Designing a Minibinder Against a VapC Family Toxin

The target is a bacterial VapC family toxin, the toxic partner in a type II toxin-antitoxin system.

Target sequence: MDIVIDTSAVLAVLLNEASRNSILSNSKGMDLIAPISIDAEIGNAISSMFKRNRLVFDEALKVLSQYHLIPIRKTSLDLKESISLSKELNIYAYDAYMLYCCIKYNSPLLSLDTTLLNHAKNKGIKTIEV

Starting binder, a 93-residue helical design: MSRPMRELDRLLRRLLRKYRASASPEQVRAYRRASRRFIRALEAYVENPNEETDLAFYKAQKRFVEAMPPLVTDEEDKLEFGARLEDVLNEAR

This is the structural model for those sequences.
Amino acid sequence: MDIVIDTSAVLAVLLNEASRNSILSNSKGMDLIAPISIDAEIGNAISSMFKRNRLVFDEALKVLSQYHLIPIRKTSLDLKESISLSKELNIYAYDAYMLYCCIKYNSPLLSLDTTLLNHAKNKGIKTIEV
Amino acid sequence: MSRPMRELDRLLRRLLRKYRASASPEQVRAYRRASRRFIRALEAYVENPNEETDLAFYKAQKRFVEAMPPLVTDEEDKLEFGARLEDVLNEAR
């Protein structure tokens, strides 16, 4: 069974946040999917942590190496369909890529982002609570 | 096989030699199978990226990661694996 995992859930695992064990438990035995844009979101999150002095560079390299150890099927972006969804829900493109990935692969969303989860529910996308 | 692919393949063989000292024959066979399948699936994806090769690469990567838990606990090995995999994927993208 496939599940779409977003950047917030991946980071919670990588940074050993409180939700890590719940995310691992709810994803066990599942196939992880994400749009390829997740790579850019991971990079942005790491750079944001540098700016807030939450990471040193050696720690960031460890986070990146751990990210490469998580098997995630990275799917191509469907711009027309995603832009249509962005317009419909009044959301930015990166969120639309995530939600459209759920629709295209008929897969639930695993996320810690409550705003994204609410948009998913409004579109009839199943969500995995952690 | 491209230079980044050869470097990754060389790394996986080096890690097998390091692992063999403490692994059972069954673990060694499992690692060899998983690493060979991973290299082949990754090469196929890089040479012809499409939905089928993407899925095959994902499945092979998942099986490989599952076959080598002790291997990936060493931080230097993890960093090197990530770097070599990134080099291969950047050449394709």

The site combines a target helix bearing L64, S65, H68 and L69 with a neighboring patch of strands and loops that includes D31, L32, P71 and R73. The starting binder presents its third and fourth helices to this surface. All structures and outcomes here come from computer prediction, not from experiment. Each design alters the parent, meaning the best design so far, and is compared with it. Changes always refer to binder positions.

If only gains in predicted binding count, does L55V with L85D and E86S qualify? It does not; predicted binding falls sharply, and the binder cannot be placed reliably. In the parent, L55 rests against target R73, while L85 and E86 graze target H68. Valine shortens the first side chain, and aspartate puts a charge where a greasy leucine was. Either could hurt, but the three changes cannot be separated.

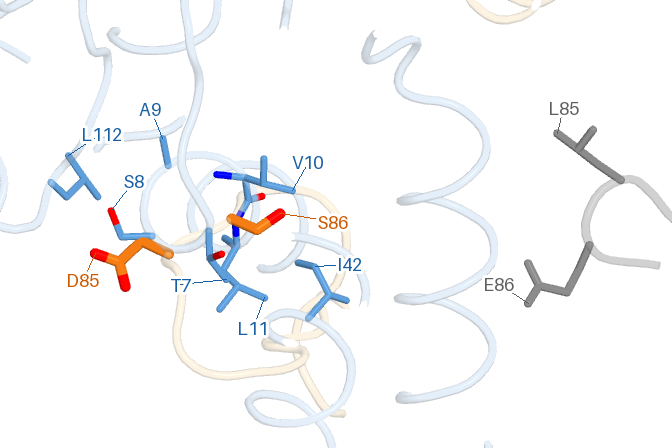
L85D and E86S are laid onto the parent's pose near target T7 to L11, I42 and L112, with old side chains gray, new ones orange and target residues blue. Each close-up shows one of several predicted models, with close polar atoms joined by dashes; the text follows the consensus of the predictions, so the two can differ.

Is the L79F design a poorer predicted binder than the parent? No, it is about equivalent. On the fourth helix, phenylalanine touches target L61 and S65 just as leucine does. Its backbone adds a hydrogen bond to that serine, and binder E86 settles against target H68. The spot seems to accept a larger hydrophobic group without rewarding it, and L79 stays.

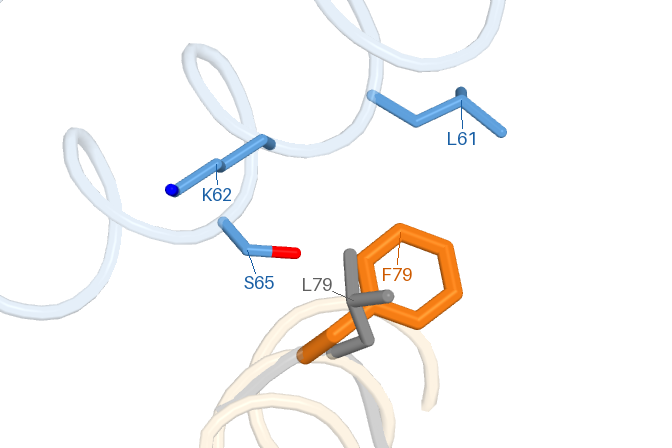
L79F is shown with target L61, K62 and S65.

Is predicted binding improved by Y58F with K59R? It appears so, and this design becomes the parent. Losing the hydroxyl at 58 removes hydrogen bonds to target D31 and the L32 backbone, but the ring still lies against target D31, P71, I72 and R73. Neither residue at 59 holds a steady contact. On the fourth helix, E86 gains a hydrogen bond to target H68, L79 shifts from target L61 toward target K62 and bonds through its backbone to target S65, and K78 eases off target L69. Neither change can be credited alone.

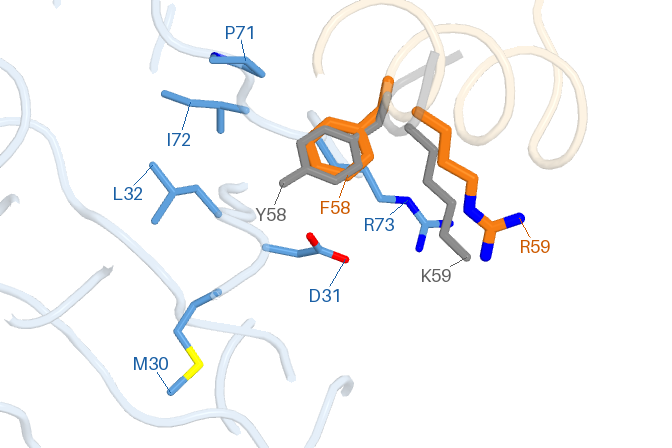
Y58F and K59R are shown with target M30, D31, L32, P71, I72 and R73.

Is the effect of E86N on predicted affinity positive, negative or null? Negative, so E86 is kept. The glutamate lies against target L64 and H68 and hydrogen bonds to the histidine. Asparagine preserves the histidine contacts but no longer reaches the leucine. This suggests that the extra length of glutamate, and perhaps its charge, is useful here.

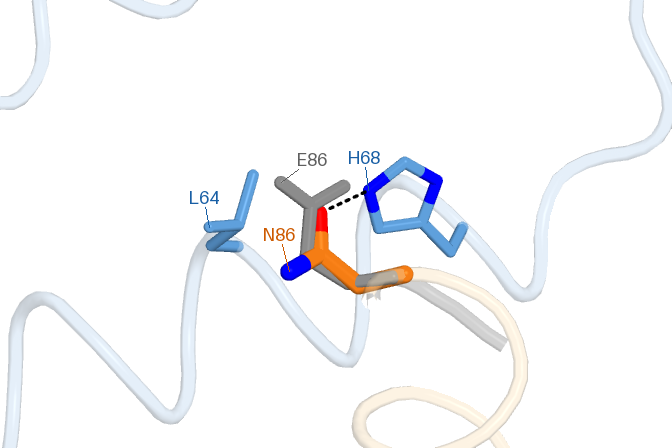
E86N is shown with target L64 and H68.

Does D54S with F58V qualify as a predicted gain? No; modelled binding drops steeply, leaving no trustworthy arrangement of the complex. The parent's D54 forms a salt bridge with target R73, and F58 covers the patch from target D31 to P71, I72 and R73. Serine has no charge, and valine is probably too small to span that patch. The result cannot be divided between them.

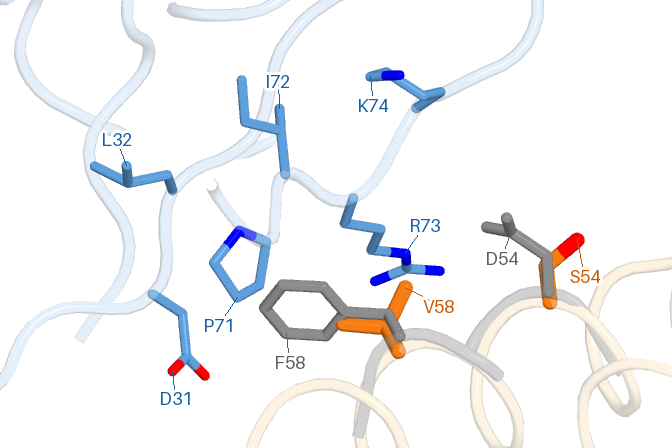
F58V and D54S are laid onto the parent's pose beside target D31, L32 and P71 to K74.

Do K62R, V65Y and L89Q together make a poorer predicted binder? Yes, a far poorer one, whose position on the target is uncertain. In the parent, binder K62 pairs with target D31 and joins binder V65 against target P71, while L89 only brushes target H68. Arginine keeps the charge but has a broader tip, and tyrosine is much bulkier than valine. Crowding around the proline is plausible, though unproven.

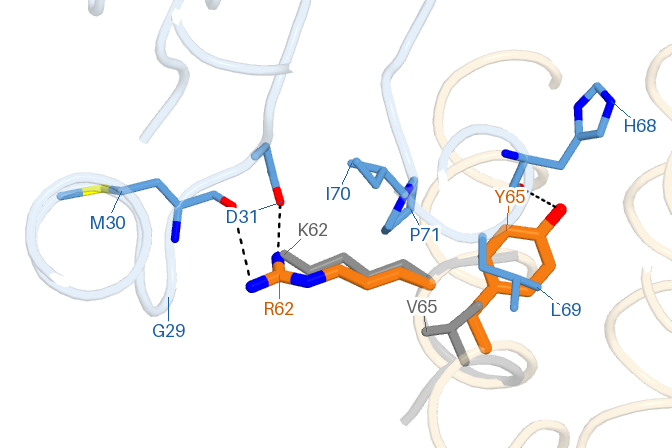
K62R and V65Y are shown with target G29 to D31 and H68 to P71.

Is the binder expected to improve with L55F and K62N? It appears not; predicted binding is much worse, with no dependable docking. Phenylalanine brings a rigid ring to the place where leucine meets target R73. Asparagine is too short and neutral to reproduce the lysine's salt bridge with target D31. That loss is a reasonable suspect, but the ring may contribute too.

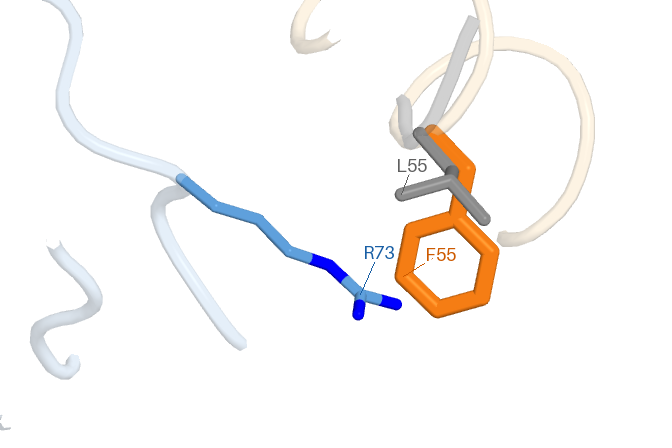
L55F is laid onto the parent's pose next to target R73.

What effect do F58Y, K62L and K78W have on computed affinity? A strongly negative one, and the binding geometry is unresolved. Tyrosine at 58 already fits in the starting design, so suspicion falls on the other changes. Leucine at 62 cannot pair with target D31, and tryptophan adds considerable bulk where K78 only skims target L69.

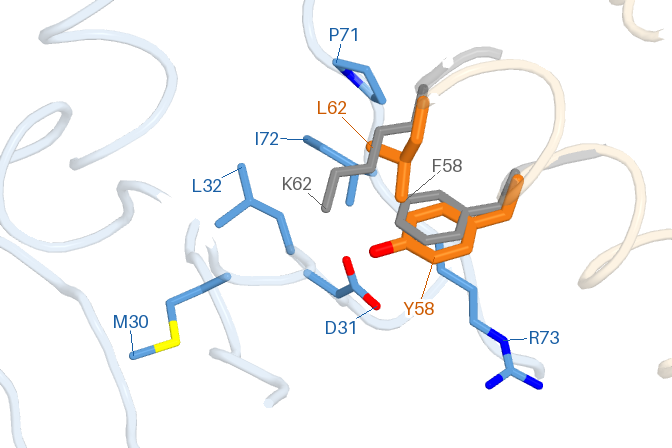
F58Y and K62L are laid onto the parent's pose beside target M30 to L32 and P71 to R73.

Does P69F earn a place by raising predicted binding? It does, and it is carried forward. The proline on the binder's third helix has no lasting contact, whereas phenylalanine reaches the target's L69. Covering a leucine with an aromatic ring is favorable hydrophobic chemistry, and removing a proline may also steady the helix. The gain comes even though binder D54 loses its salt bridge to target R73 and binder L79 loses its backbone bond to target S65.

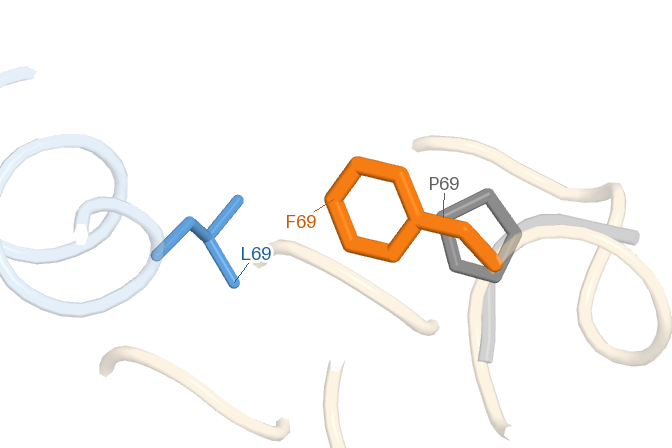
P69F is shown with target L69.

Is the L55E design predicted to bind more poorly than the parent? No, it binds better in the model and becomes the new parent. Leucine only leans on target R73, while glutamate forms a salt bridge with it. Binder R59, retained from earlier, now pairs with target D31 as well. Matching these exposed charges probably explains the gain, although the single change yields both bridges and their shares are unknown.

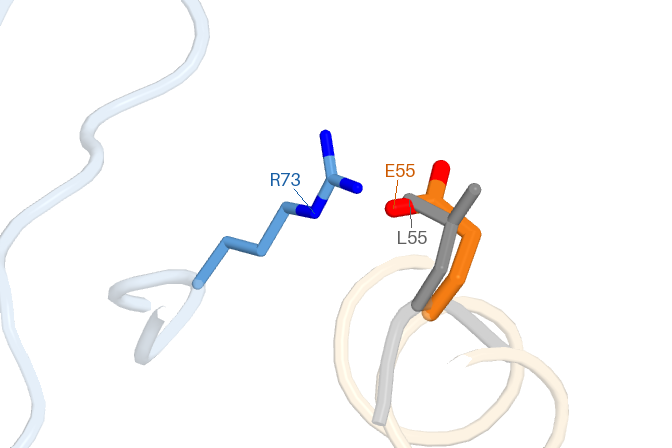
L55E is shown with target R73.

Do F58L and K62R improve the modelled binding? Apparently not; it worsens greatly, and no convincing complex emerges. Leucine is hydrophobic but lacks the flat ring that spreads over the patch around target P71. The parent's K62 touches that proline, pairs with target D31 and hydrogen bonds to the target's M30 backbone. Arginine may fit this arrangement badly, but again it is not tested alone.

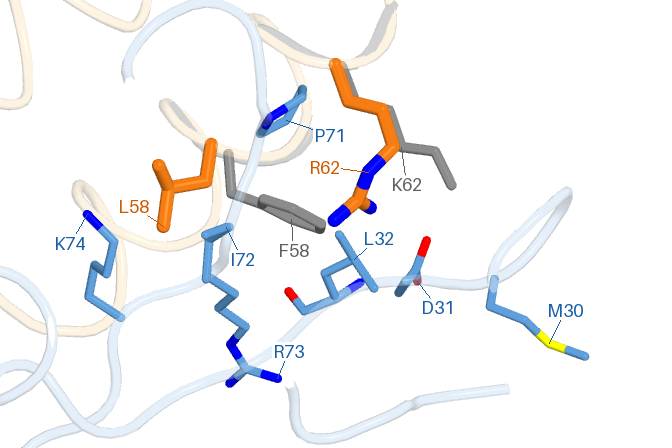
F58L and K62R are laid onto the parent's pose beside target M30 to L32 and P71 to K74.

Is F58H positive, negative or neutral for predicted affinity? Heavily negative, with the binder's placement now in doubt. This lone change shows how sensitive position 58 is. Histidine keeps a flat ring, but a smaller and more polar one, which probably covers target P71 and I72 less well than phenylalanine does.

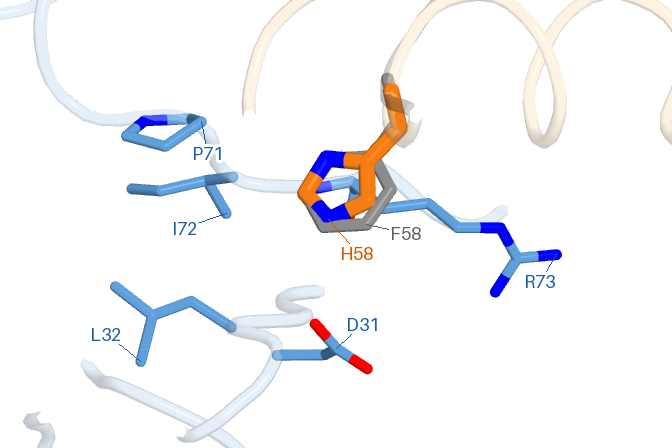
F58H is shown with target D31, L32, P71, I72 and R73.

Would K62Y with L79F qualify as an increase in predicted binding? It would not; the predicted loss is large, and the model finds no reliable fit. Binder L79 sits against target K62 and Q66 in this parent, and phenylalanine there is harmless in an earlier one. The likelier cause is therefore tyrosine at binder position 62, which gives up the charge that complements target D31.

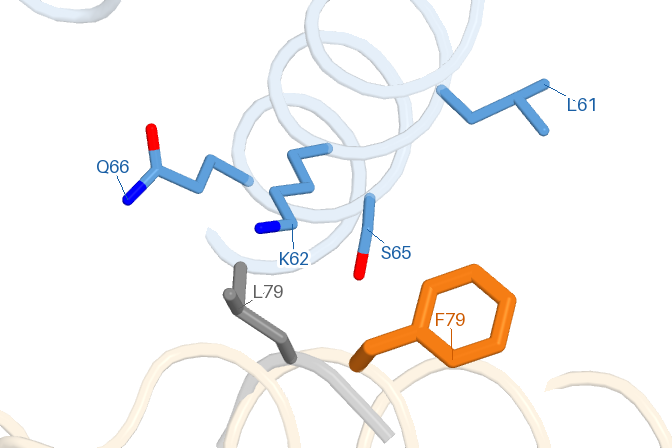
L79F is shown with target L61, K62, S65 and Q66.

Is the design with F58Y and Q61H a poorer binder in the prediction? No, it is a better one, and both changes are kept. Tyrosine retains the ring contacts and restores hydrogen bonds to target D31 and the L32 backbone. Histidine, like glutamine, bonds to the target's H68 backbone and touches P71, while binder E86 loses some packing with target H68. The restored bonds may help, but each ring at 58 has now featured in an improved pair, so neither is shown to be superior.

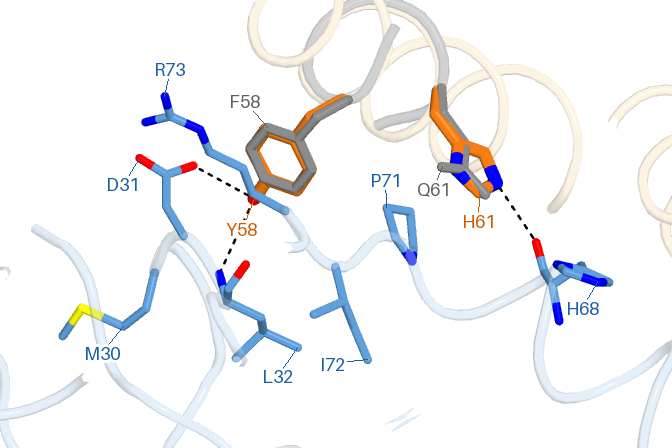
F58Y and Q61H are shown with target M30 to L32, H68 and P71 to R73.

Is predicted binding helped by R36E, D54N and R93Q? It seems so, and this design takes over as parent. D54, which pairs with target R73 again in the preceding model, gives way to an asparagine that hydrogen bonds to the target's K74 backbone. Position 36 on the second helix and position 93 at the tail have no steady target contact before or after. They could act through overall charge or folding, so the contacts do not settle which change matters.

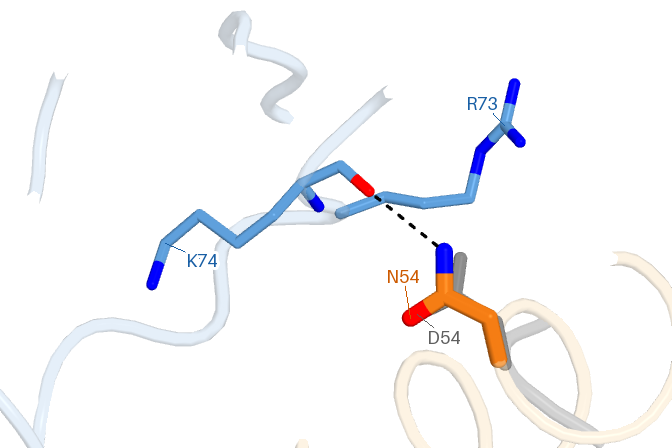
D54N is shown with target R73 and K74.

Which way does E55S move the computed affinity? Neither way to any clear degree, so E55 remains. In this parent the glutamate rests against target R73 without a salt bridge, and serine scarcely reaches it. The earlier advantage of glutamate over leucine may depend on its neighbors, or partly reflect a preference for a polar residue here.

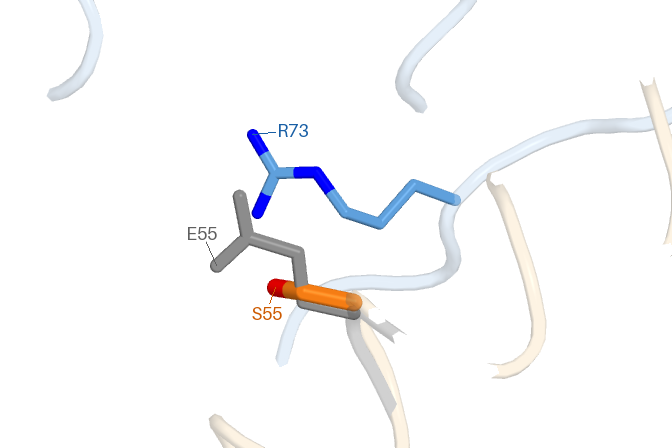
E55S is shown with target R73.

The best design overall carries R36E, D54N, L55E, K59R, Q61H, P69F and R93Q, with tyrosine back at 58. It is predicted to bind far better than the starting design, and its modelled interface is confident.

Final sequence: MSRPMRELDRLLRRLLRKYRASASPEQVRAYRRASERFIRALEAYVENPNEETNEAFYRAHKRFVEAMFPLVTDEEDKLEFGARLEDVLNEAQ

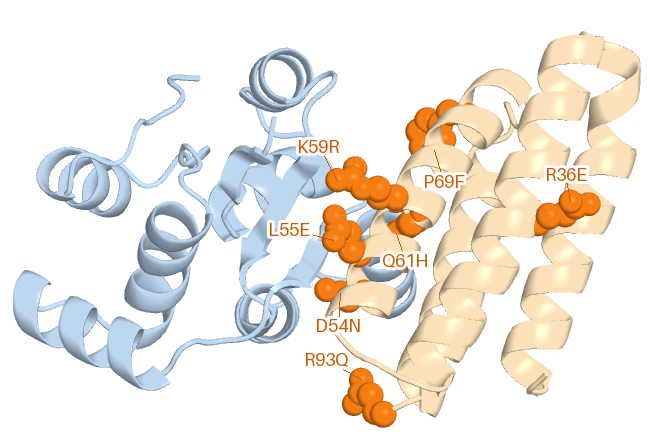
The whole final complex shows the target in pale blue, the binder in pale orange and side chains that differ from the start as orange spheres.

The predictions favor a binder centered on its third helix, with tyrosine or phenylalanine at 58 over the target's D31, P71, I72 and R73, and lysine at 62 pairing with target D31. Binder H61 and V65 also meet target P71, and R59 adds a salt bridge to target D31. Near target R73 and K74, polar residues at binder positions 54 and 55 suit the models, and an acid is not essential at either.

Along the target's helix, the predictions favor hydrophobic cover, with binder F69 and F81 on target L69, leucine or phenylalanine at binder position 79, and binder L85 on target H68. Glutamate at 86 reaches target L64 and H68, and binder E76 pairs with target K62. The predictions argue against shortening E86 to asparagine and against histidine at 58. Valine or leucine at 58 and every tested replacement of binder K62 also accompany large predicted losses, though always alongside other changes.